Mutations at the interface between an antibody Fv and a bacterial cold shock domain

The target, from a bacterial cold shock domain-containing protein, had the sequence MQGTIQSIRAERGFGFIRDSEGGDVFFHRSALANPDTFNTLEVGMVVEFEPESGPKGARAAKITVIP

The starting Fv had the sequence VH: QVQLPESGPRLVKPSETLSLTCSVSGESISNGTAYWTWIRQHPGKGLEWIGNILASGITFYSPSLKTRLTISIDTSKNQFYLRLNSATAADTAVYYCARVSEQFKPETDHFEVSHVWGQGTTVTVSS VL: DIVMTQSPLSLPVTPGEPASISCRSSQSLNEKYGFVLIDWYLQKPGQSPQLLIYLISNRASGVPDRFSGSGSGTYFTLKISRVEAEDVGVYYCMQDYELPPTFGQGTKVEIK

Modelled complex:
């Protein structure tokens, strides 16, 4: 699934992806295949991700930046 | 116990570089979940977040300070550093370093958050 | 930047009575994924700030249960159910909703 980085919270290590339906999808840096990828993320970047069910709702896994 | 004493010159002249060291004891600075953080407290204006650094060397900066700001880390000395170029009187503050740690539990999506702060060091920017 | 405005700025208290501090944001801080991104700090006299409450309502380790946080949208509250003498100091709210995190101007709590 594709989405756009909506927000990033550096002090907490998480952010939100805006999906194609306008929803916000939670992600934590621990869900990234490469933790260093979190520090390259900027608001507005397009990403590929796997949606999954978390305890509090939809969250993202396996996030990859699309060049 | 983890301790984070701040050190550096207490008086800085305008236009010069403000430089501080945070010396970490009781824990390796290489522990991978901590954000090694600088915060300052202005006289009469309260607290301002400056930025942080991970053990990997990756940084996040306050947008208002970013053009003058460098935060760096030396894991061999167990220290991290603040450099703020082109100091002005507005940079007069008490400067704190802090270990900001969070542990995310993916099974519950719960954060366990802990902070350790240094005691603070006063820096005055004056001619 | 999001502006956080605290009220009152000075709060004289009598030990044993409740106290309440509010914090208002310049824009709505809507819950995301069950999180409300507000923290509270206490700076006791002569000490560094310490974390009291994170993510609106979670007490940090060692924080007594007389402290509680609540709120949503633009309005957030820290409550102390029964003030004790060691609770004096300056209380700050902080938003962590977007970069940079920003603090309220502080509320000084002192014994009457």
């Amino acid at each position: 699934m594709q989405g756009t980085i909506q927000s990033i919270r550096a002090e907490r290590g998480f952010g939100f992806i805006r999906d194609s339906e306008g929803g916000d999808v939670f992600f934590h840096r621990s869900a990234l295949a490469n933790p260093d990828t979190f520090n390259t993320l900027e608001v507005g970047m397009v990403v590929e991700f796997e949606p999954e069910s978390g305890p509090k709702g939809a969250r993202a896994a396996k996030i990859t930046v699309i060049p | 116990q983890v301790q984070l004493p701040e050190s550096g010159p207490r008086l800085v002249k305008p236009s010069e570089t403000l430089s501080l060291t945070c010396s970490v004891s009781g824990e390796s600075i290489s522990n991978g979940t901590a954000y090694w953080t600088w915060i300052r407290q202005h006289p009469g204006k309260g607290l301002e977040w400056i930025g942080n650094i991970l053990a990997s060397g990756i940084t996040f900066y306050s947008p208002s300070l970013k053009t003058r700001l460098t935060i760096s880390i030396d894991t061999s000395k167990n220290q991290f550093y603040l450099r703020l170029n082109s100091a002005t009187a507005a940079d007069t503050a008490v400067y704190y370093c802090a270990r900001v740690s969070e542990q995310f539990k993916p099974e519950t999506d719960h954060f366990e958050v802990s902070h350790v702060w240094g005691q603070g060091t006063t820096v005055t920017v004056s001619s | 930047d999001i502006v956080m405005t605290q009220s009152p700025l000075s709060l004289p208290v009598t030990p044993g009575e409740p106290a309440s501090i509010s914090c208002r944001s310049s824009q709505s801080l809507n819950e995301k994924y069950g999180f409300v991104l507000i923290d509270w700090y206490l700076q006791k006299p002569g000490q560094s700030p310490q974390l009291l409450i994170y993510l609106i309502s979670n007490r940090a380790s060692g924080v007594p249960d007389r402290f509680s946080g609540s709120g949503s949208g633009t309005y957030f509250t820290l409550k102390i159910s029964r003030v004790e003498a060691e609770d004096v100091g300056v209380y700050y709210c902080m938003q962590d909703y977007e970069l940079p995190p920003t603090f309220g101007q502080g509320t000084k709590v002192e014994i009457k």

The site combined an aromatic surface (Phe14, Phe16, Phe26 and His28) with the charged stretch from Arg9 to Arg12, and extended to Arg29, Asn39 and the segment from Pro55 to Arg59. Antibody residues are marked VH or VL and numbered sequentially along each chain; unmarked residues belong to the target. All structures and outcomes were model predictions, and experiments might show different effects on binding.

The first variant combined VH F104Y and F111I in CDR-H3, and the modelled interface improved greatly. VH Tyr104 still lay against Phe26 and His28 and added a hydrogen bond to Arg59, while the smaller VH Ile111 kept Phe14 but left His28. New contacts also appeared at Glu11, Asp36 and Asn39, so the gain could not be assigned to either mutation. This variant became the current lead.

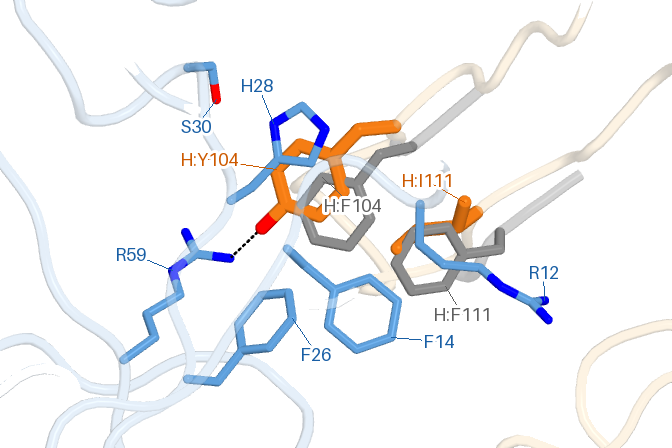
VH F104Y and F111I near Phe14, Phe26, His28 and Arg59, with old side chains in gray, new ones in orange and target residues in blue. In every panel, a dashed line is a polar contact in that particular model; the text goes by what most predictions agree on, which may be fewer bonds.

VH Y35L with VL D39G scored below the current lead. In a shifted pose, the leucine still touched Glu11 but could not reproduce the tyrosine's hydrogen bond to the Gly13 backbone, and glycine gave up a salt bridge to Arg12. Either loss may have mattered.

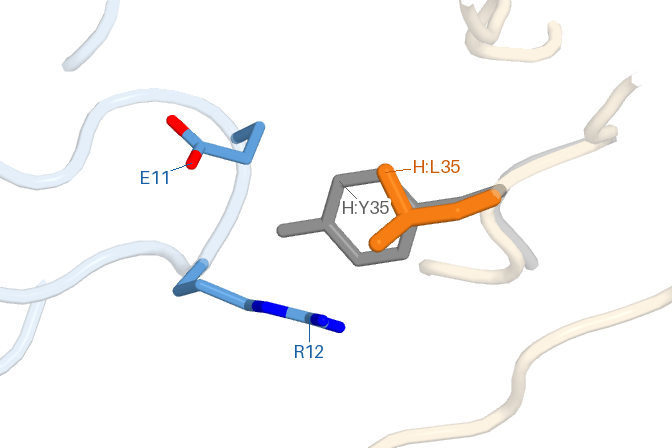
VH Y35L near Glu11 and Arg12, with the old binder laid onto the new pose.

Pairing VH E102D with I111V was computed to be strongly unfavorable, and no reliable pose emerged. VH Glu102 had engaged Arg12, His28 and Arg29, and VH Ile111 had rested on Phe14. Shortening both by one carbon may have left CDR-H3 unable to reach these partners.

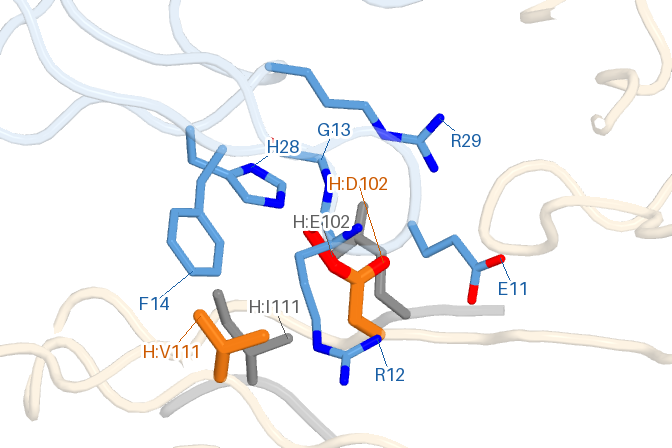
VH E102D and I111V near Arg12, Phe14, His28 and Arg29.

With VL D39Y and the framework mutation VL Y54S, the modelled interface deteriorated severely, leaving the complex uncertain. VL Asp39 had formed a salt bridge with Arg12, which VL Tyr54 only grazed. Replacing that carboxylate with a bulky neutral ring was the more evident liability.

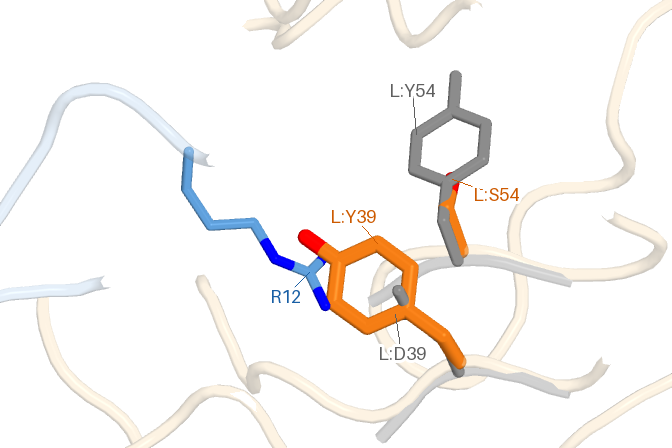
VL D39Y and Y54S near Arg12, with the variant laid onto the earlier pose.

VH Y35S together with VL D96S scored far below the current lead and could not be placed with confidence. VH Tyr35 had contacted Glu11 and the Gly13 backbone, and VL Asp96 had paired with Arg12. The serines thus removed a large ring and a charge from the same stretch of the site.

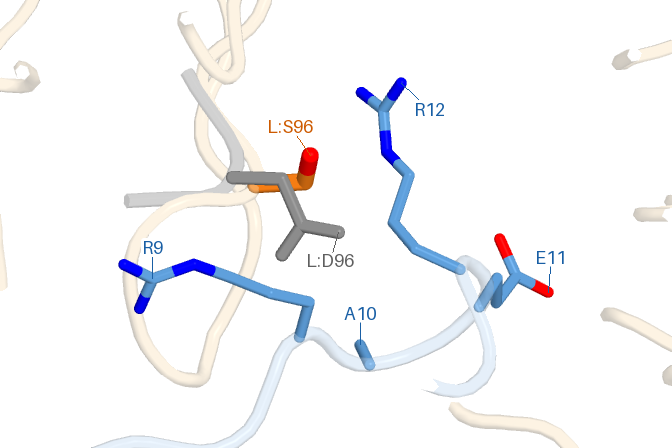
VL D96S near Arg9, Glu11 and Arg12, with the variant laid onto the earlier pose.

The combination of VH D109W and VL L37M was computed to be highly unfavorable, again without a dependable pose. VH Asp109 had lain against Pro55 and Lys56 and formed a salt bridge with Arg59, which tryptophan could not supply. Methionine may also have fitted Arg9 and Phe14 less well than the branched leucine.

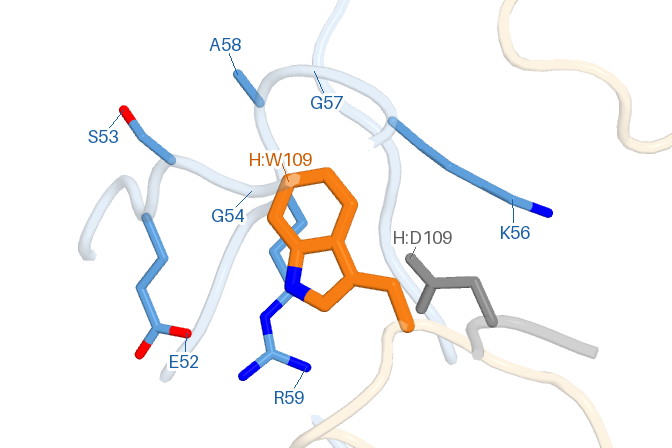
VH D109W near Glu52, Lys56 and Arg59.

When VL D96S was made alone in CDR-L3, the modelled interface improved greatly. Serine gave up the salt bridge but packed against both Glu11 and Arg12, while VL Tyr33 gained hydrogen bonds to the backbones of Asp24 and Ala58. A neutral residue may have suited a position so close to acidic Glu11, with VL Asp39 still available to pair with Arg12. The earlier double-serine result therefore pointed to VH Y35S, alone or in combination. This variant became the current lead.

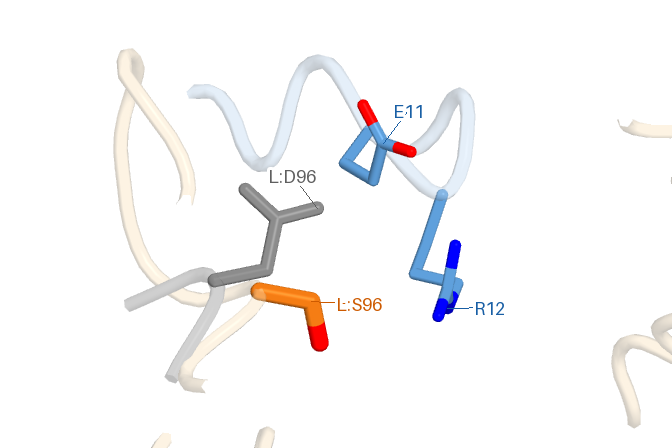
VL D96S near Glu11 and Arg12, with the old binder laid onto the new pose.

VL E31D and Y33M, both in CDR-L1, scored well below the new lead. The shorter acid kept Arg9 and Phe16 but lost its hydrogen bond to Ser7. Methionine still touched Phe16, Phe26 and Lys56, but lost Gly57 and both hydrogen bonds to the target backbone, suggesting that nonpolar packing alone did not suffice.

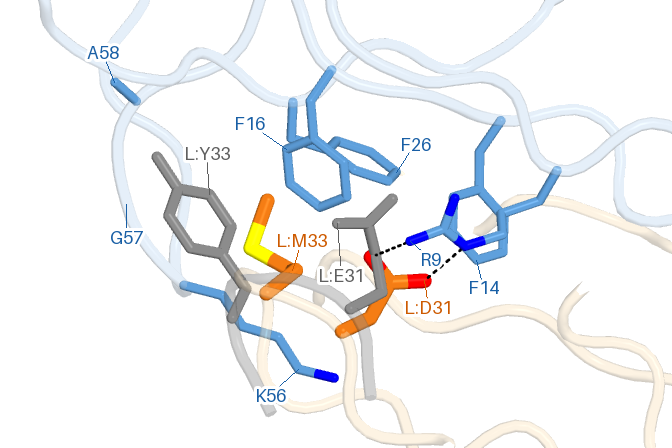
VL Y33M and E31D near Arg9, Phe16, Phe26 and Lys56.

A large deterioration of the modelled interface followed VH F60W with VL L37T. Tryptophan retained Asn39 and added Ala10. However, VL Leu37 had nestled against Arg9, Arg12 and Phe14, whereas threonine only brushed the last two, probably leaving that space underfilled.

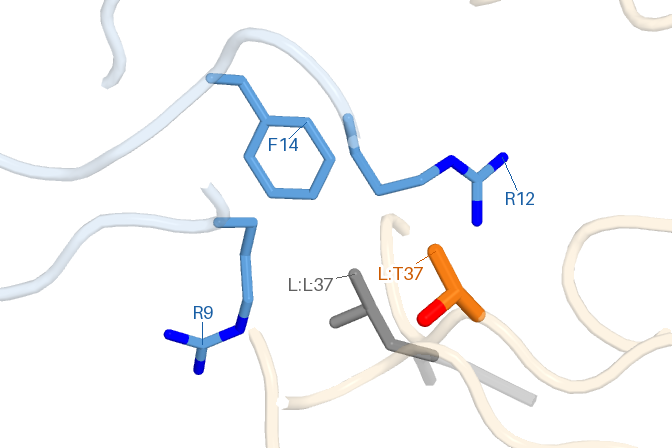
VL L37T near Arg9, Arg12 and Phe14.

VL Y33Q alone scored about level with the current lead, which was retained. Glutamine lost Phe26 and the bond to Asp24, yet kept Phe16, Lys56, Gly57 and the hydrogen bond to the Ala58 backbone. A ring was apparently dispensable here if the side chain could still make that polar contact.

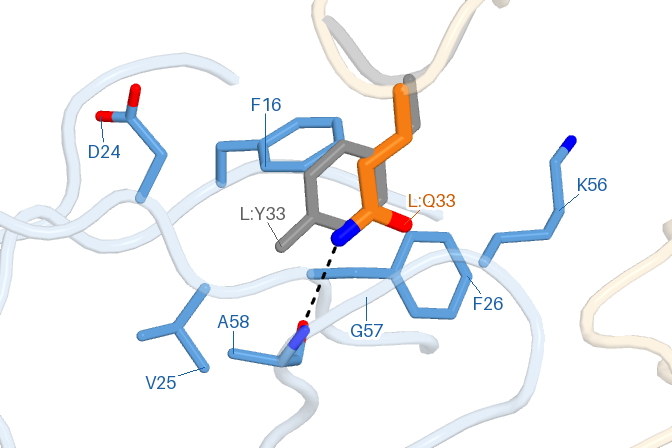
VL Y33Q near Phe16, Asp24, Phe26, Gly57 and Ala58.

VH E102Q with I111E was computed to be very unfavorable and yielded no trustworthy complex. VH Glu102 had bonded to His28 and Arg29, and glutamine could not preserve the salt bridge to the latter. The second mutation put a charge where isoleucine had covered Phe14 and His28, probably a costly place to bury one.

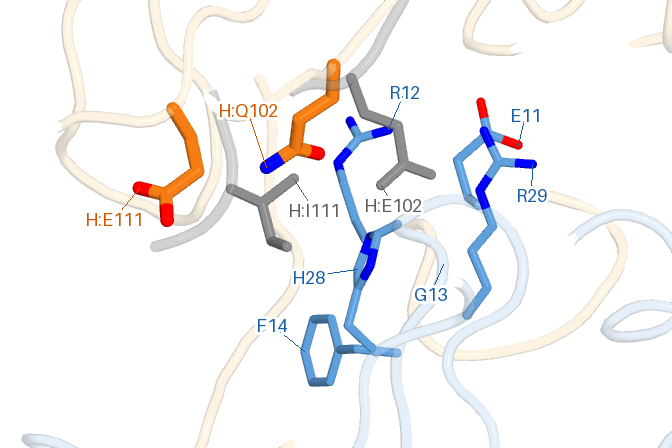
VH E102Q and I111E near Phe14, His28 and Arg29, with the variant laid onto the earlier pose.

The modelled interface was essentially unchanged by VH I58R with E102D, and the current lead stood. Arginine exchanged the isoleucine's packing on Asp36 and Asn39 for glancing contacts, while aspartate preserved the bonds to His28 and Arg29. This tolerance cast suspicion on VH I111V in the earlier pairing, although the background had since changed.

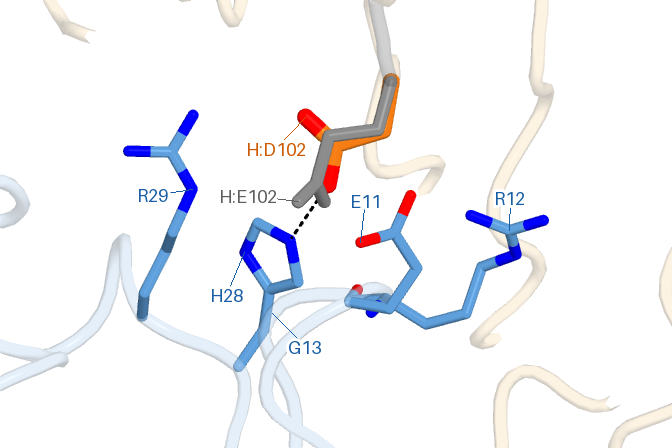
VH E102D near His28 and Arg29.

VH P106Y with VL L37Q scored far below the current lead. Tyrosine kept the proline's backbone bond to Arg59 and added hydrogen bonds to Glu52 and Arg59, while glutamine retained Arg12 and Phe14 but lost Arg9. A polar group against Phe14, or the loss of proline's rigidity, may have outweighed the extra bonds.

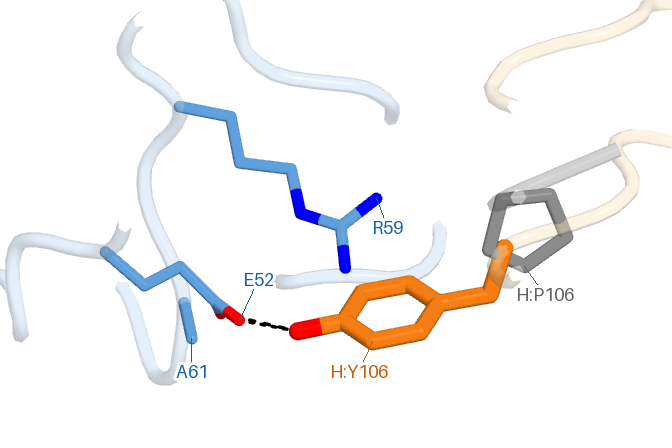
VH P106Y near Glu52 and Arg59.

For VH G32E with VL L37A, the computed effect was strongly unfavorable. The glutamate's backbone formed a hydrogen bond to Arg29, which glycine had scarcely contacted, but alanine lost the leucine's hold on Arg9, Arg12 and Phe14. Every replacement of VL Leu37 had thus accompanied a large decline, though none was made alone.

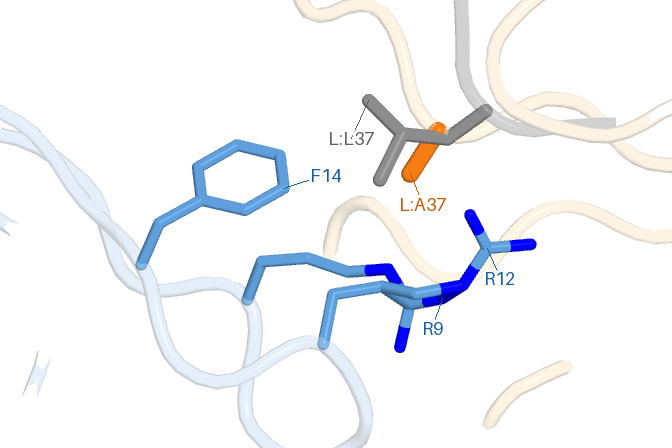
VL L37A near Arg9, Arg12 and Phe14.

With VH G32D and E102N, the modelled interface improved. VH Asp32 bonded to Arg29 through its backbone. VH Asn102 left His28 and Arg29 and instead formed hydrogen bonds to Arg12 and the Glu11 backbone, plausibly because an amide can both donate and accept them. The two contributions could not be separated, and both mutations entered the current lead.

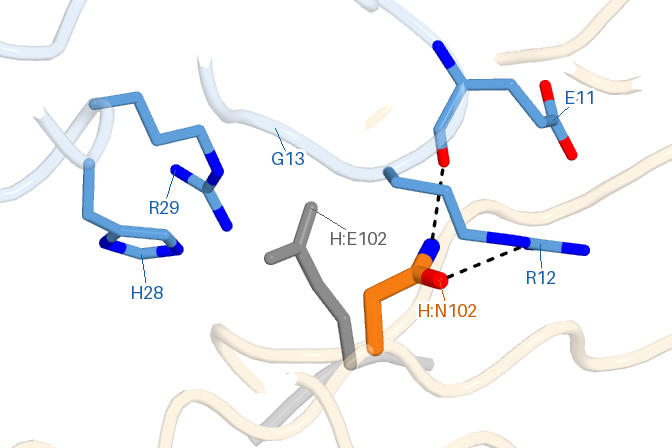
VH E102N near Glu11, Arg12, His28 and Arg29.

The single mutation VL Y97V scored far below that lead. Valine kept the backbone hydrogen bond to Arg9 but lost the tyrosine's side-chain bond and packing, and two VH contacts with Arg12 also disappeared. The tyrosine side chain therefore seemed important for holding Arg9.

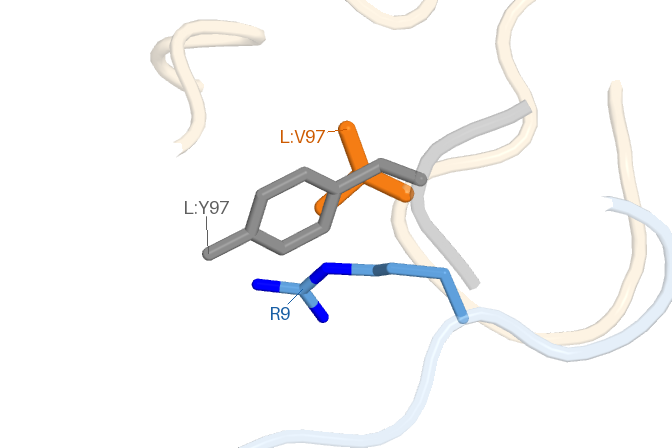
VL Y97V beside Arg9.

After VH Y104K and P106D, the modelled interface deteriorated sharply, with no convincing pose. Lysine removed the ring that had rested on Phe26 and His28 and added positive charge near Arg59. Aspartate may have loosened the loop where the proline's backbone had bonded to that arginine.

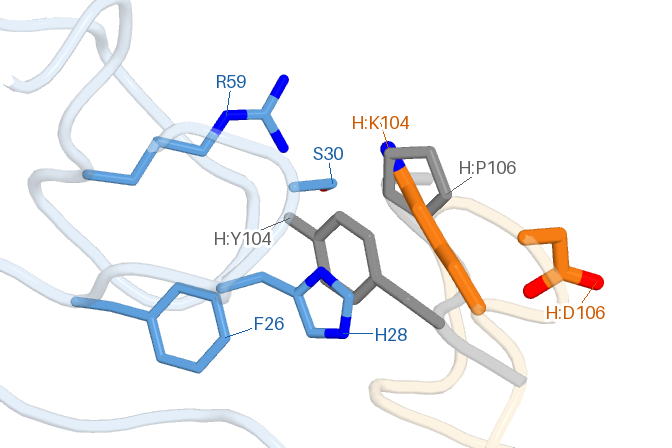
VH Y104K and P106D near Phe26, His28 and Arg59, with the variant laid onto the earlier pose.

VH N102D with VL E31K was computed to be markedly unfavorable, and its placement was uncertain. Aspartate could not donate the asparagine's bond to the Glu11 backbone, while lysine reversed the charge of a residue that had paired with Arg9 and contacted Ser7 and Phe16. Since VH Asp102 had been tolerated before, repulsion from Arg9 seemed the likelier cause.

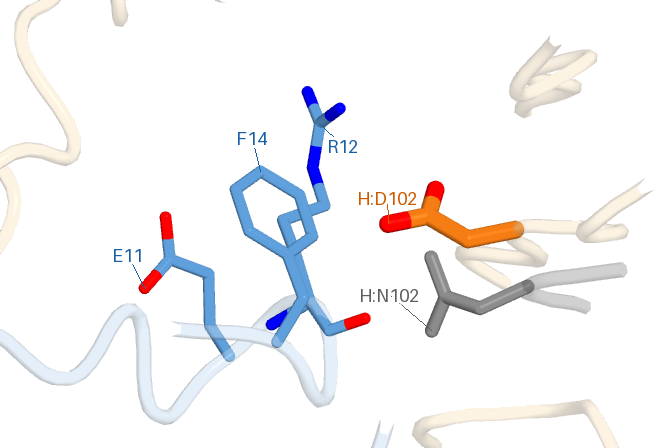
VH N102D near Glu11, Arg12 and Phe14.

The best design overall carried VH G32D, E102N, F104Y and F111I with VL D96S. It scored far above the starting Fv and had a confidently predicted interface.

Its sequence was VH: QVQLPESGPRLVKPSETLSLTCSVSGESISNDTAYWTWIRQHPGKGLEWIGNILASGITFYSPSLKTRLTISIDTSKNQFYLRLNSATAADTAVYYCARVSNQYKPETDHIEVSHVWGQGTTVTVSS VL: DIVMTQSPLSLPVTPGEPASISCRSSQSLNEKYGFVLIDWYLQKPGQSPQLLIYLISNRASGVPDRFSGSGSGTYFTLKISRVEAEDVGVYYCMQSYELPPTFGQGTKVEIK

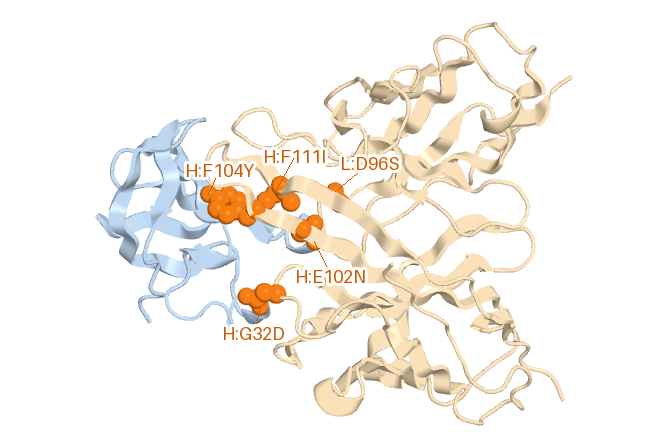
The final complex, with the target in pale blue, the binder in pale orange and the side chains that differ from the start as orange spheres.

Taken together, the predictions favored hydrophobic cover for the target's aromatic surface: tyrosine at VH 104 against Phe26 and His28, and isoleucine at VH 111 and leucine at VL 37 against Phe14. They favored acids at VL 31, VL 39 and VH 109, facing Arg9, Arg12 and Arg59 respectively, but neutral polar residues near Glu11, with serine at VL 96 and, alongside VH Asp32, asparagine at VH 102. Tyrosine was preferred at VL 97 for Arg9 and at VH 35 beside Ala10 and Glu11, while VL 33 accepted tyrosine or glutamine, both able to bond to the Ala58 backbone.

The predictions argued against shrinking the residues over Phe14 or making them polar, removing the tyrosine beside Arg9, and placing lysine near the target's arginines. Most of these preferences were inferred from paired mutations, and the clearest single-position evidence was for VL Ser96, VL Tyr97 and the tolerance of glutamine at VL 33.